# A nanobody against the helical surface of a Gemella UPF0342 protein

The surface this nanobody covers on UPF0342 protein KMP11_01840, from Gemella, is built mostly of helices. Aromatic and aliphatic side chains lie among glutamines, with a cluster of charges toward one edge.

Target sequence: MTNLYDKANELERALRADENYKTVEGAFEAVKENAESDKLYKEFISVQEEFMTLMNKGEQPSEEKTTKFQELQAKLLADEKVNNLIQAQQRLQITLDDINKIIYKPLEELFNKYEK

Starting nanobody: QVQLVESGGGLVQTGGSLRLSCAASGRTSSLYAMGWFRQAPGKEREFVSSIDLSSGSTFYANSVKGRFTISRDNAKNTVYLQMNSLKAEDTAVYYCAAKSGGSNLYIFELLYQYWGQGTQVTVSS

This is the structural model for those sequences.
């Protein structure tokens, strides 16, 4: 007898075996092994959190903050390990977005019928 | 996949205006943001403007604030860049870009997955 949680566990196992997921794992290891790359990636995480906080408050970054963020991006692009990790994460995110769309499709169909 | 097609580039005098368009097609329902980047000859590509396709929040590079306006037409899956008070420094190839999911850092080009072919903007005196 099949239930949603059994299928969810099957999906988790499939994701762990996914080539995009494995690429992200390897890229994380490469970053953690290099002190300069590790420090830079942690700075990127901090900037993401700062930007998200601004967005949640409905605020825009100041001109000074915008300059600081763009300087960080230049460093990210120049660090091969960090750049590879971020690019791998973006590819995996596309897969996760596709899966999420499939999962939510029945609810989207219900809302579409309700609004008509 | 997503295809992006830019239009509206051209030659304009200093102080003039241009309006760029970027039409998105394909799997556009997965797009989270769209934006504009530019590359002048011999320079690195730089951020110009971006828009969150859900909230409508807009972001601008310091060099274009007050002169450029990004907007969207969700029905046409199109974003626009209204460029006013153009300067010689604005001469560049302008690229439309789009991103799905992930980080909300809409000003970082490395987070955009889809790119147009670019349209030339030339500002002459």
């Amino acid at each position: 007898m099949t239930n949603l949680y059994d299928k969810a566990n099957e999906l988790e196992r499939a994701l762990r075996a996914d080539e995009n997921y494995k690429t992200v794992e390897g890229a994380f290891e490469a970053v953690k092994e290099n002190a300069e790359s590790d420090k830079l990636y942690k700075e990127f995480i901090s900037v993401q959190e700062e930007f998200m906080t601004l967005m949640n408050k409905g605020e825009q970054p100041s001109e000074e903050k915008t300059t600081k963020f763009q300087e960080l991006q230049a460093k990210l692009l120049a660090d091969e390990k960090v750049n590879n990790l971020i690019q791998a994460q973006q590819r995996l995110q596309i897969t996760l977005d596709d899966i999420n769309k499939i999962i939510y499709k029945p609810l989207e169909e219900l809302f579409n019928k309700y609004e008509k | 996949q997503v295809q992006l097609v830019e239009s509206g580039g051209g030659l304009v005098q200093t102080g003039g205006s241009l309006r760029l368009s970027c039409a998105a097609s394909g799997r556009t329902s997965s797009l989270y943001a769209m934006g504009w980047f530019r590359q002048a000859p011999g320079k690195e590509r730089e951020f110009v403007s971006s828009i969150d396709l859900s909230s409508g929040s807009t972001f601008y590079a310091n060099s274009v604030k007050g002169r450029f306006t990004i907007s969207r037409d969700n029905a046409k899956n199109t974003v626009y860049l209204q460029m006013n008070s153009l300067k010689a420094e604005d001469t560049a190839v302008y690229y439309c870009a789009a991103k799905s999911g992930g980080s909300n850092l809409y000003i970082f080009e490395l987070l955009y997955q889809y790119w147009g072919q670019g349209t030339q903007v030339t500002v002459s005196s």

All structures and binding effects described here are computed, not measured. Numbering runs sequentially along each chain rather than by an antibody scheme, and residues belong to the binder unless assigned to the target. Each trial mutates the incumbent, the best design so far, and is compared with it.

## The charged edge and CDR2

Trial 1 makes L53V+S100R. L53, in CDR2, has no lasting contact with the target, and S100, in CDR3, only grazes the target's D97. With both in place, predicted binding is stronger than for the starting design, and the pair is carried forward. V53 remains out of contact, while R100 lies against the target's I94 and forms a salt bridge with its D98. Arginine's long stem and positive tip suit a nonpolar residue beside an acid, so R100 is the likelier contributor, though it is not tested alone.

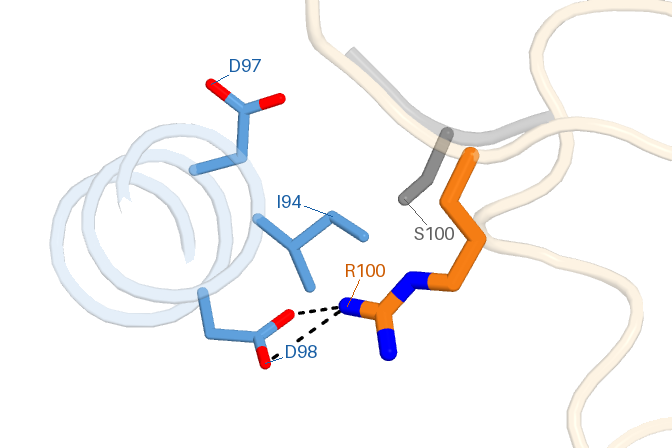
S100R beside the target's I94, D97 and D98, with the old side chain gray, the new one orange and target residues blue. Each close-up shows one of several predicted models, with close polar atoms joined by dashes; the text goes by what most predictions agree on, which may be fewer bonds.

Trial 2 makes D52N, removing the charge from a CDR2 residue that brushes the target's M55. The binder is now expected to grip more loosely than the incumbent, which stays. N52 makes no stable contact; S29 gains a hydrogen bond to the target's K101, and S103 loses one to its Q48. These distant shifts do not clearly explain the loss.

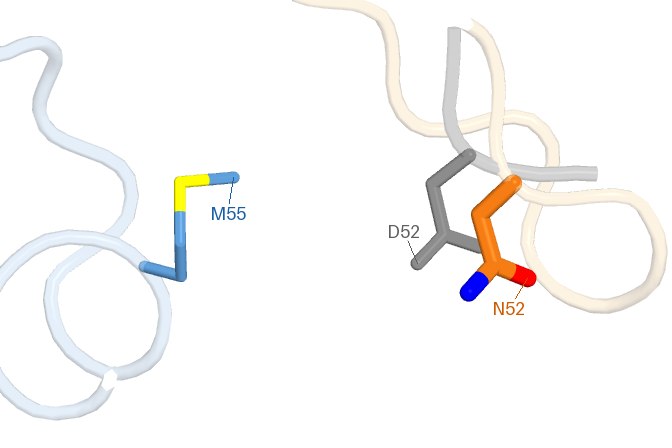
D52N near the target's M55.

## CDR3 on the hydrophobic patch

Trial 3 makes F108H in CDR3, where the phenylalanine rests among the target's F44, F69, L72, Q73 and L76. The modelled interaction is severely undermined, and the mutation is dropped. No reliable pose emerges. Histidine is smaller and more polar, and probably makes a poor substitute in such greasy surroundings.

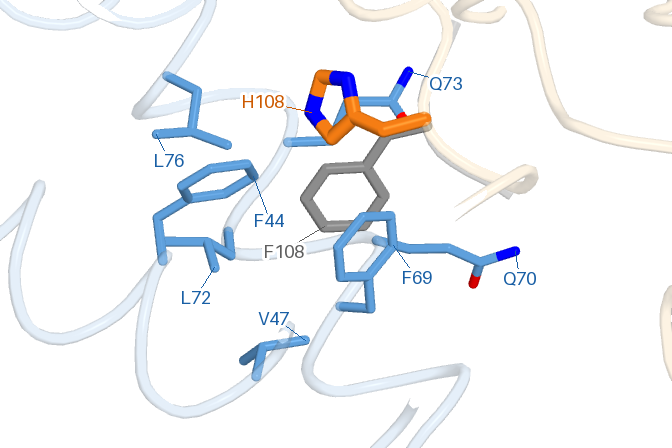
F108H among target residues including F44, F69, L72 and L76.

Trial 4 makes G101A+L110E, both in CDR3. G101 skims the target's Q90, Q93, I94 and D97. L110 sits against the target's L76, L77 and I86, with backbone hydrogen bonds to its Q73 and Q87. The model suggests far lower affinity than before, so neither is kept. The binder's placement becomes uncertain. Burying a carboxylate among aliphatic side chains is a plausible cause, although the added methyl at 101 may also matter.

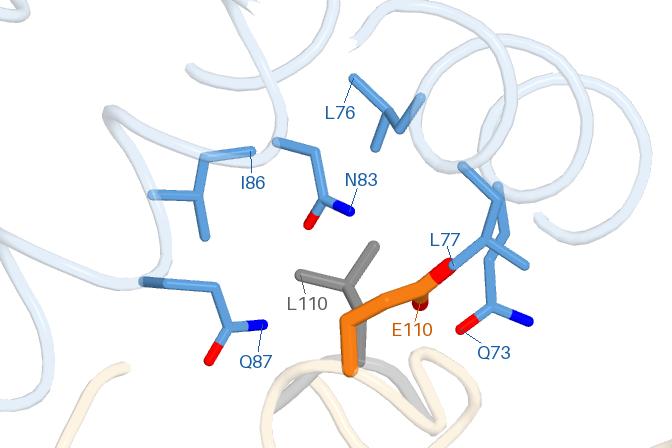
L110E laid onto the earlier design's pose, with the target's L76, L77 and I86.

Trial 5 makes K99E+L105A in CDR3. K99 has marginal contact with the target's Q90, while L105 lies on its F44, V47 and F51. In the predictions this pair outperforms the incumbent and takes its place. Neither new residue holds a contact. Elsewhere, Y32 meets the target's D97, S57 meets its M55, and G101 forms a backbone hydrogen bond to its Q93. The S103 bond to the target's Q48 and the F108 contact with its F69 disappear. The loops may settle better overall, but neither mutation can be credited separately.

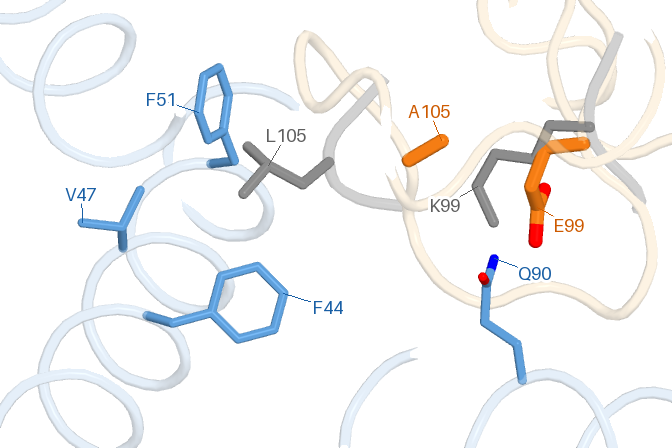
L105A and K99E with the target's F44, V47, F51 and Q90.

## Loop positions around the patch

Trial 6 makes S54K at a CDR2 position that stands clear of the target. Relative to the incumbent, it seems to leave predicted complex formation essentially unaffected, and it is not adopted. The lysine also finds no partner, presumably leaving its charge in solvent.

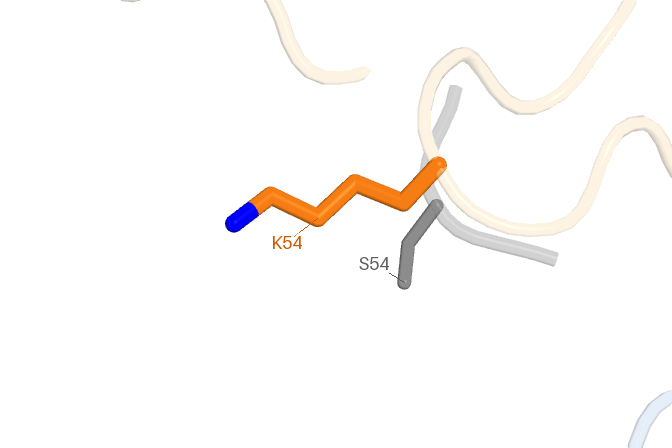
S54K, with no target residue close enough to be drawn.

Trial 7 makes G102I in CDR3, where glycine just reaches the target's Q93. With it in place, computed binding is much weaker, and glycine stays. I102 does press against the target's Q93, but S103 loses a backbone hydrogen bond to its Q48. A bulky, branched residue may deny the loop a shape that glycine allows.

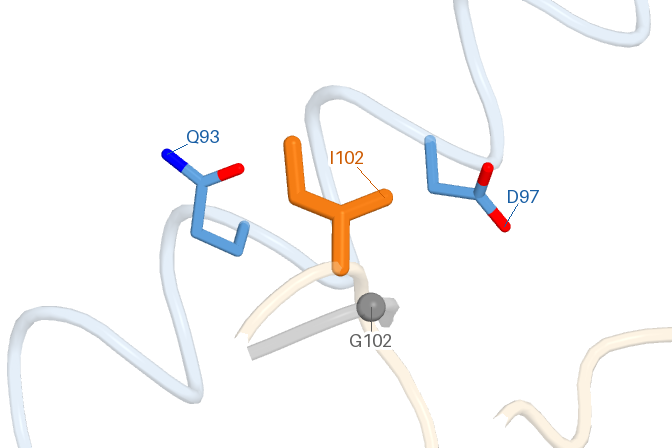
G102I beside the target's Q93 and D97.

Trial 8 makes Y106D+L111P in CDR3. Y106 covers the target's F51 and M55; L111 contacts its F44 and Q90, also bonding to the latter through the backbone. The binder is predicted to hold on far more loosely, and the pair is discarded. There is no dependable pose to inspect. Aspartate swaps a ring for a charge on a nonpolar surface, and proline restricts the backbone and removes its amide hydrogen, so either could be responsible.

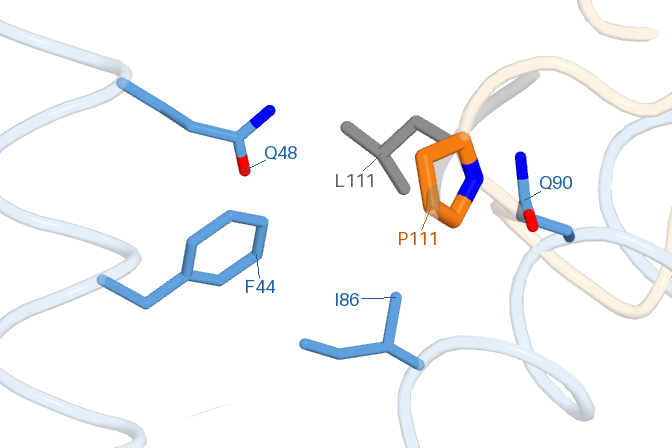
L111P laid onto the earlier design's pose, with the target's F44, Q48, I86 and Q90.

Trial 9 makes S103R+I107K in CDR3. S103 has a backbone hydrogen bond to the target's Q48, and I107 nestles against its F51, F69 and Q70. The computed interaction is greatly undermined, and the incumbent stands. The binding arrangement is unresolved. Lysine may be poorly accommodated between two phenylalanines, and arginine may crowd the loop.

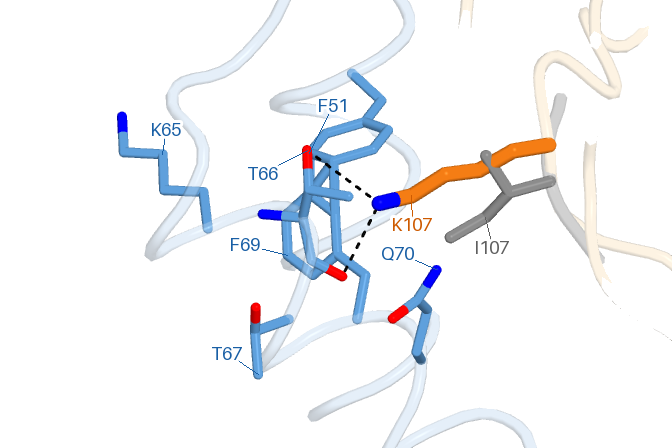
I107K with target residues including F51, F69 and Q70.

Trial 10 makes S103G+I107L, replacing the same serine, bonded to the target's Q48, and the same isoleucine. The model puts affinity about where it was, so the incumbent is retained. G103 makes no contact, and L107 keeps the target's F69 and Q70 but not its F51. Other contacts trade places: Y106, for example, leaves the target's M55 and gains its F69. Leucine probably preserves the nonpolar character needed here, and the bond from 103 appears dispensable.

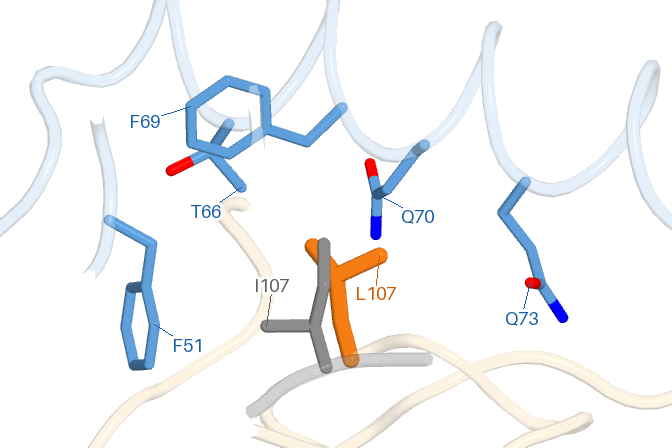
I107L with target residues including F51, F69 and Q70.

## The methionine flank and the glutamine rim

Trial 11 makes F59M+Y106R. F59, in CDR2, rests on the target's F51 and P61, and Y106 on its F51 and M55. The variant's predicted standing is far below the incumbent's, and it is set aside. M59 keeps only the target's F51, while R106 has no settled contact. New contacts from A105, F108 and E109 evidently do not compensate. Removing two rings from this nonpolar flank is the likely cost, though their shares are unknown.

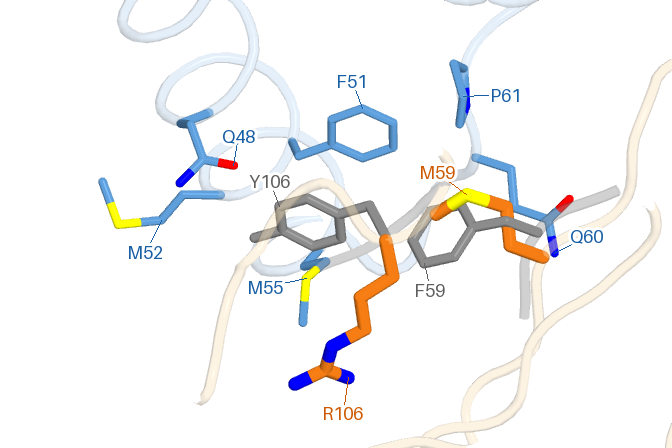
F59M and Y106R with target residues including F51, M55 and P61.

Trial 12 makes Y106H+L111P, again changing the tyrosine over the target's F51 and M55 and the leucine against its F44 and Q90. Relative to the incumbent, the pair is predicted to strongly disfavor complex formation, and is not kept. No trustworthy pose results. Proline is shared with trial 8 and is a natural suspect, but both trials also replace Y106.

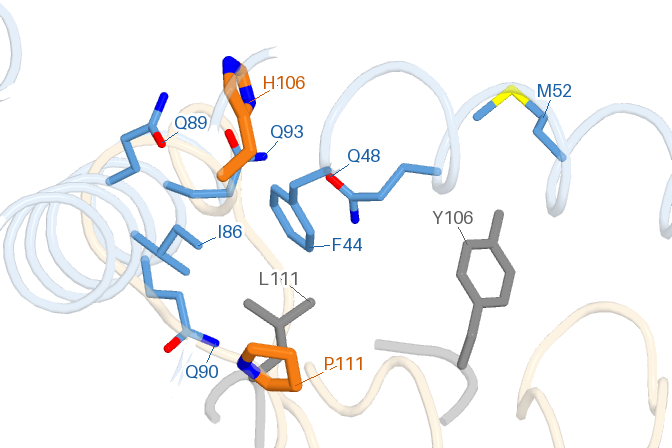
L111P and Y106H laid onto the earlier design's pose, with target residues including F44, Q48 and Q90.

Trial 13 makes S103Q alone, at the serine whose backbone bonds to the target's Q48. With it in place, predicted binding is weaker, and serine stays. Q103 keeps that bond and reaches the target's Q90. However, Y32, G101 and L110 lose contacts with the target's D97, Q93 and L77, respectively. A longer side chain may displace the loop, consistent with glycine being tolerated in trial 10.

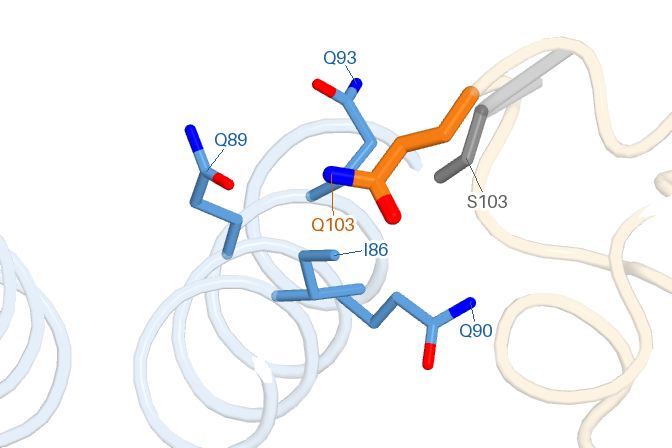
S103Q with the target's I86, Q89, Q90 and Q93.

## CDR1 and CDR2 at opposite edges

Trial 14 makes R27T+S30D in CDR1, where R27 lightly touches the target's D98 and S30 its K101. The expected grip is looser than the incumbent's, and both mutations are dropped. T27 is out of contact. D30 forms a salt bridge with the target's K101 but also approaches its D98, while R100 comes near the target's K101. These like-charge pairings may outweigh the new bridge, as may the removal of arginine.

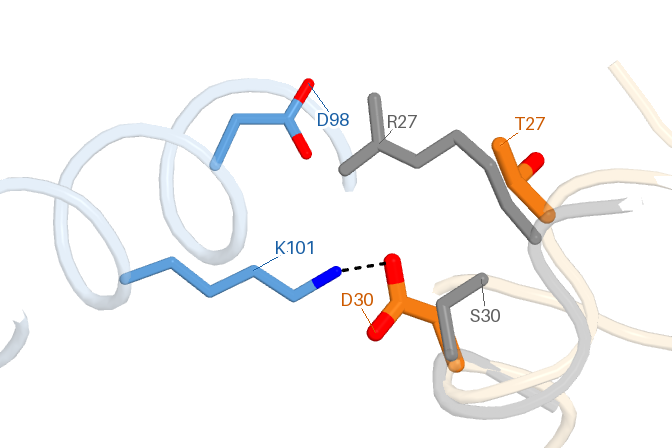
S30D and R27T near the target's D98 and K101.

Trial 15 makes D52N in an incumbent that now carries K99E+L105A, and in which D52 lies against the target's M55. The modelled interaction is strengthened, and this variant becomes the incumbent. N52 only brushes the methionine. F59 gains contact with the target's Q60, S30 hydrogen-bonds to its D97, and R100 adds a salt bridge to that aspartate. Y32 leaves the target's D97, and R100 leaves its I94. The reversal from trial 2 suggests that context matters: a neutral amide may help only once position 52 sits close to the nonpolar methionine.

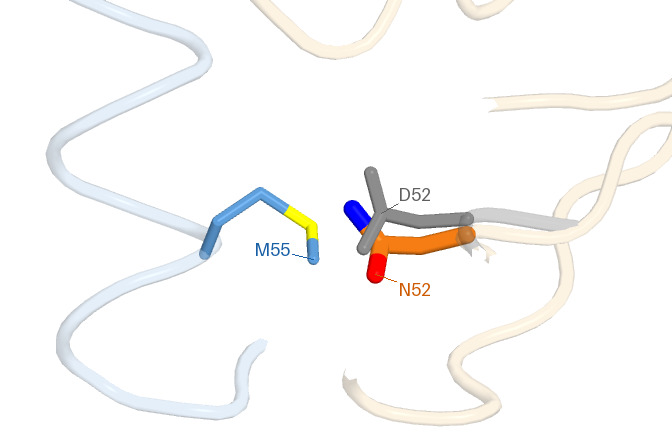
D52N beside the target's M55.

Trial 16 makes S57G+N104I. S57, in CDR2, touches the target's M55, and N104, in CDR3, its F51. The model suggests a large fall in affinity, so the incumbent remains. G57 loses its contact, while I104 touches both F51 and M52 of the target. Y106 comes off the target's F51, and S30 and R100 lose their bonds to its D97. The extra nonpolar contact may come at the price of shifting the binder, though a more flexible CDR2 could also contribute.

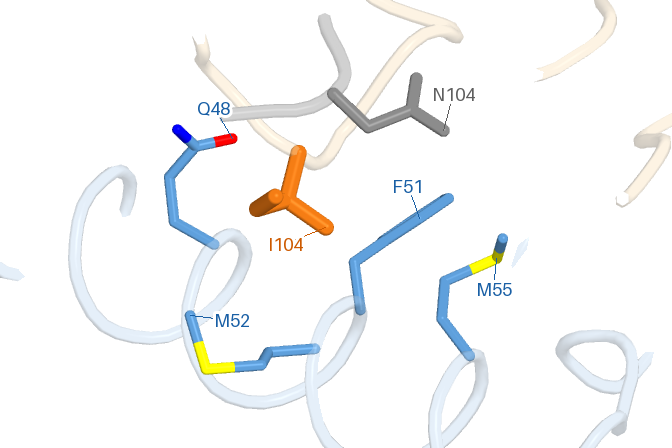
N104I with the target's Q48, F51, M52 and M55.

Trial 17 makes N52V+F59Y in CDR2. N52 grazes the target's M55, and F59 spans its F51, M55, Q60 and P61. The pair is predicted to underperform the incumbent and is not adopted. V52 remains marginal, and Y59 loses the target's M55. S103 gains a hydrogen bond to the target's Q90, while Q113 loses one there and S30 loses its bond to the target's D97. The added hydroxyl may unsettle the ring, but valine's effect is not separated.

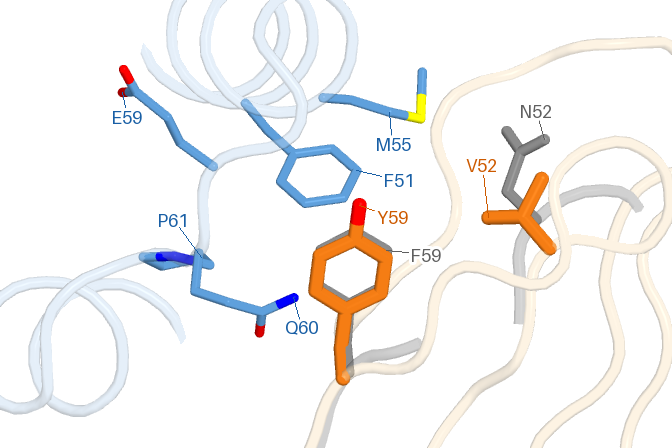
F59Y and N52V with target residues including F51, M55, Q60 and P61.

Trial 18 makes T58A+Y114Q. T58, in CDR2, bonds through its backbone to the target's Q60, and Y114, in CDR3, lies on its I94. Relative to the incumbent, the pair seems to strongly disfavor complex formation in the model, and is discarded. A58 keeps the backbone bond, but Q114 makes no lasting contact. F59 loses the target's M55 and Q60, despite new hydrogen bonds elsewhere. Uncovering the target's I94 and loosening CDR2 are both plausible costs.

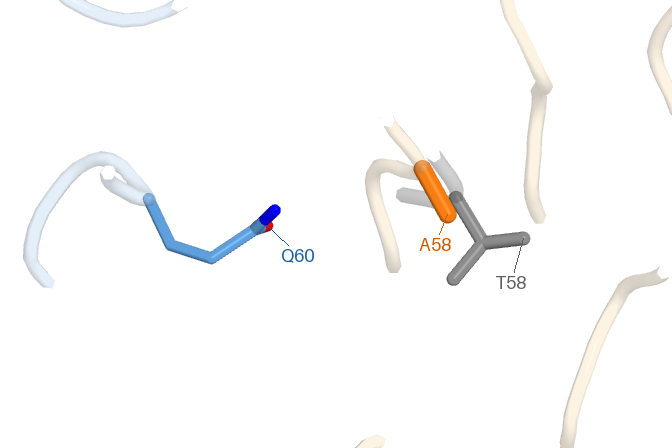
T58A beside the target's Q60.

## The interface as a whole

The best design comes from trial 15 and carries D52N+L53V+K99E+S100R+L105A. It has a confidently modelled interface and is predicted to bind far better than the starting nanobody.

Final sequence: QVQLVESGGGLVQTGGSLRLSCAASGRTSSLYAMGWFRQAPGKEREFVSSINVSSGSTFYANSVKGRFTISRDNAKNTVYLQMNSLKAEDTAVYYCAAERGGSNAYIFELLYQYWGQGTQVTVSS

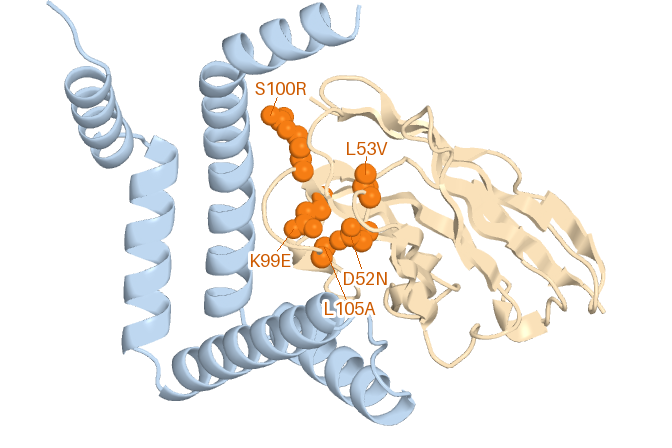
The final complex, with the target pale blue, the binder pale orange and side chains that differ from the start as orange spheres.

The predictions favor a nonpolar CDR3 core. The clearest case, from a single mutation, is F108 against the target's F44, V47, L72 and L76. Paired mutations also support aliphatic residues at 107, 110 and 111, and aromatic rings at 59 and 106 around the target's F51 and at 114 on its I94.

At the edge, the predictions favor arginine at 100, facing the target's D97 and D98, supported by R27 and a neutral S30. They prefer glycine at 102, a small residue at 103 and, with E99 and A105 present, asparagine at 52. They argue against charged or more polar replacements in the core, proline at 111, and an acid beside the target's D98. An added contact is not enough in these models: it has to leave the rest of the interface well seated.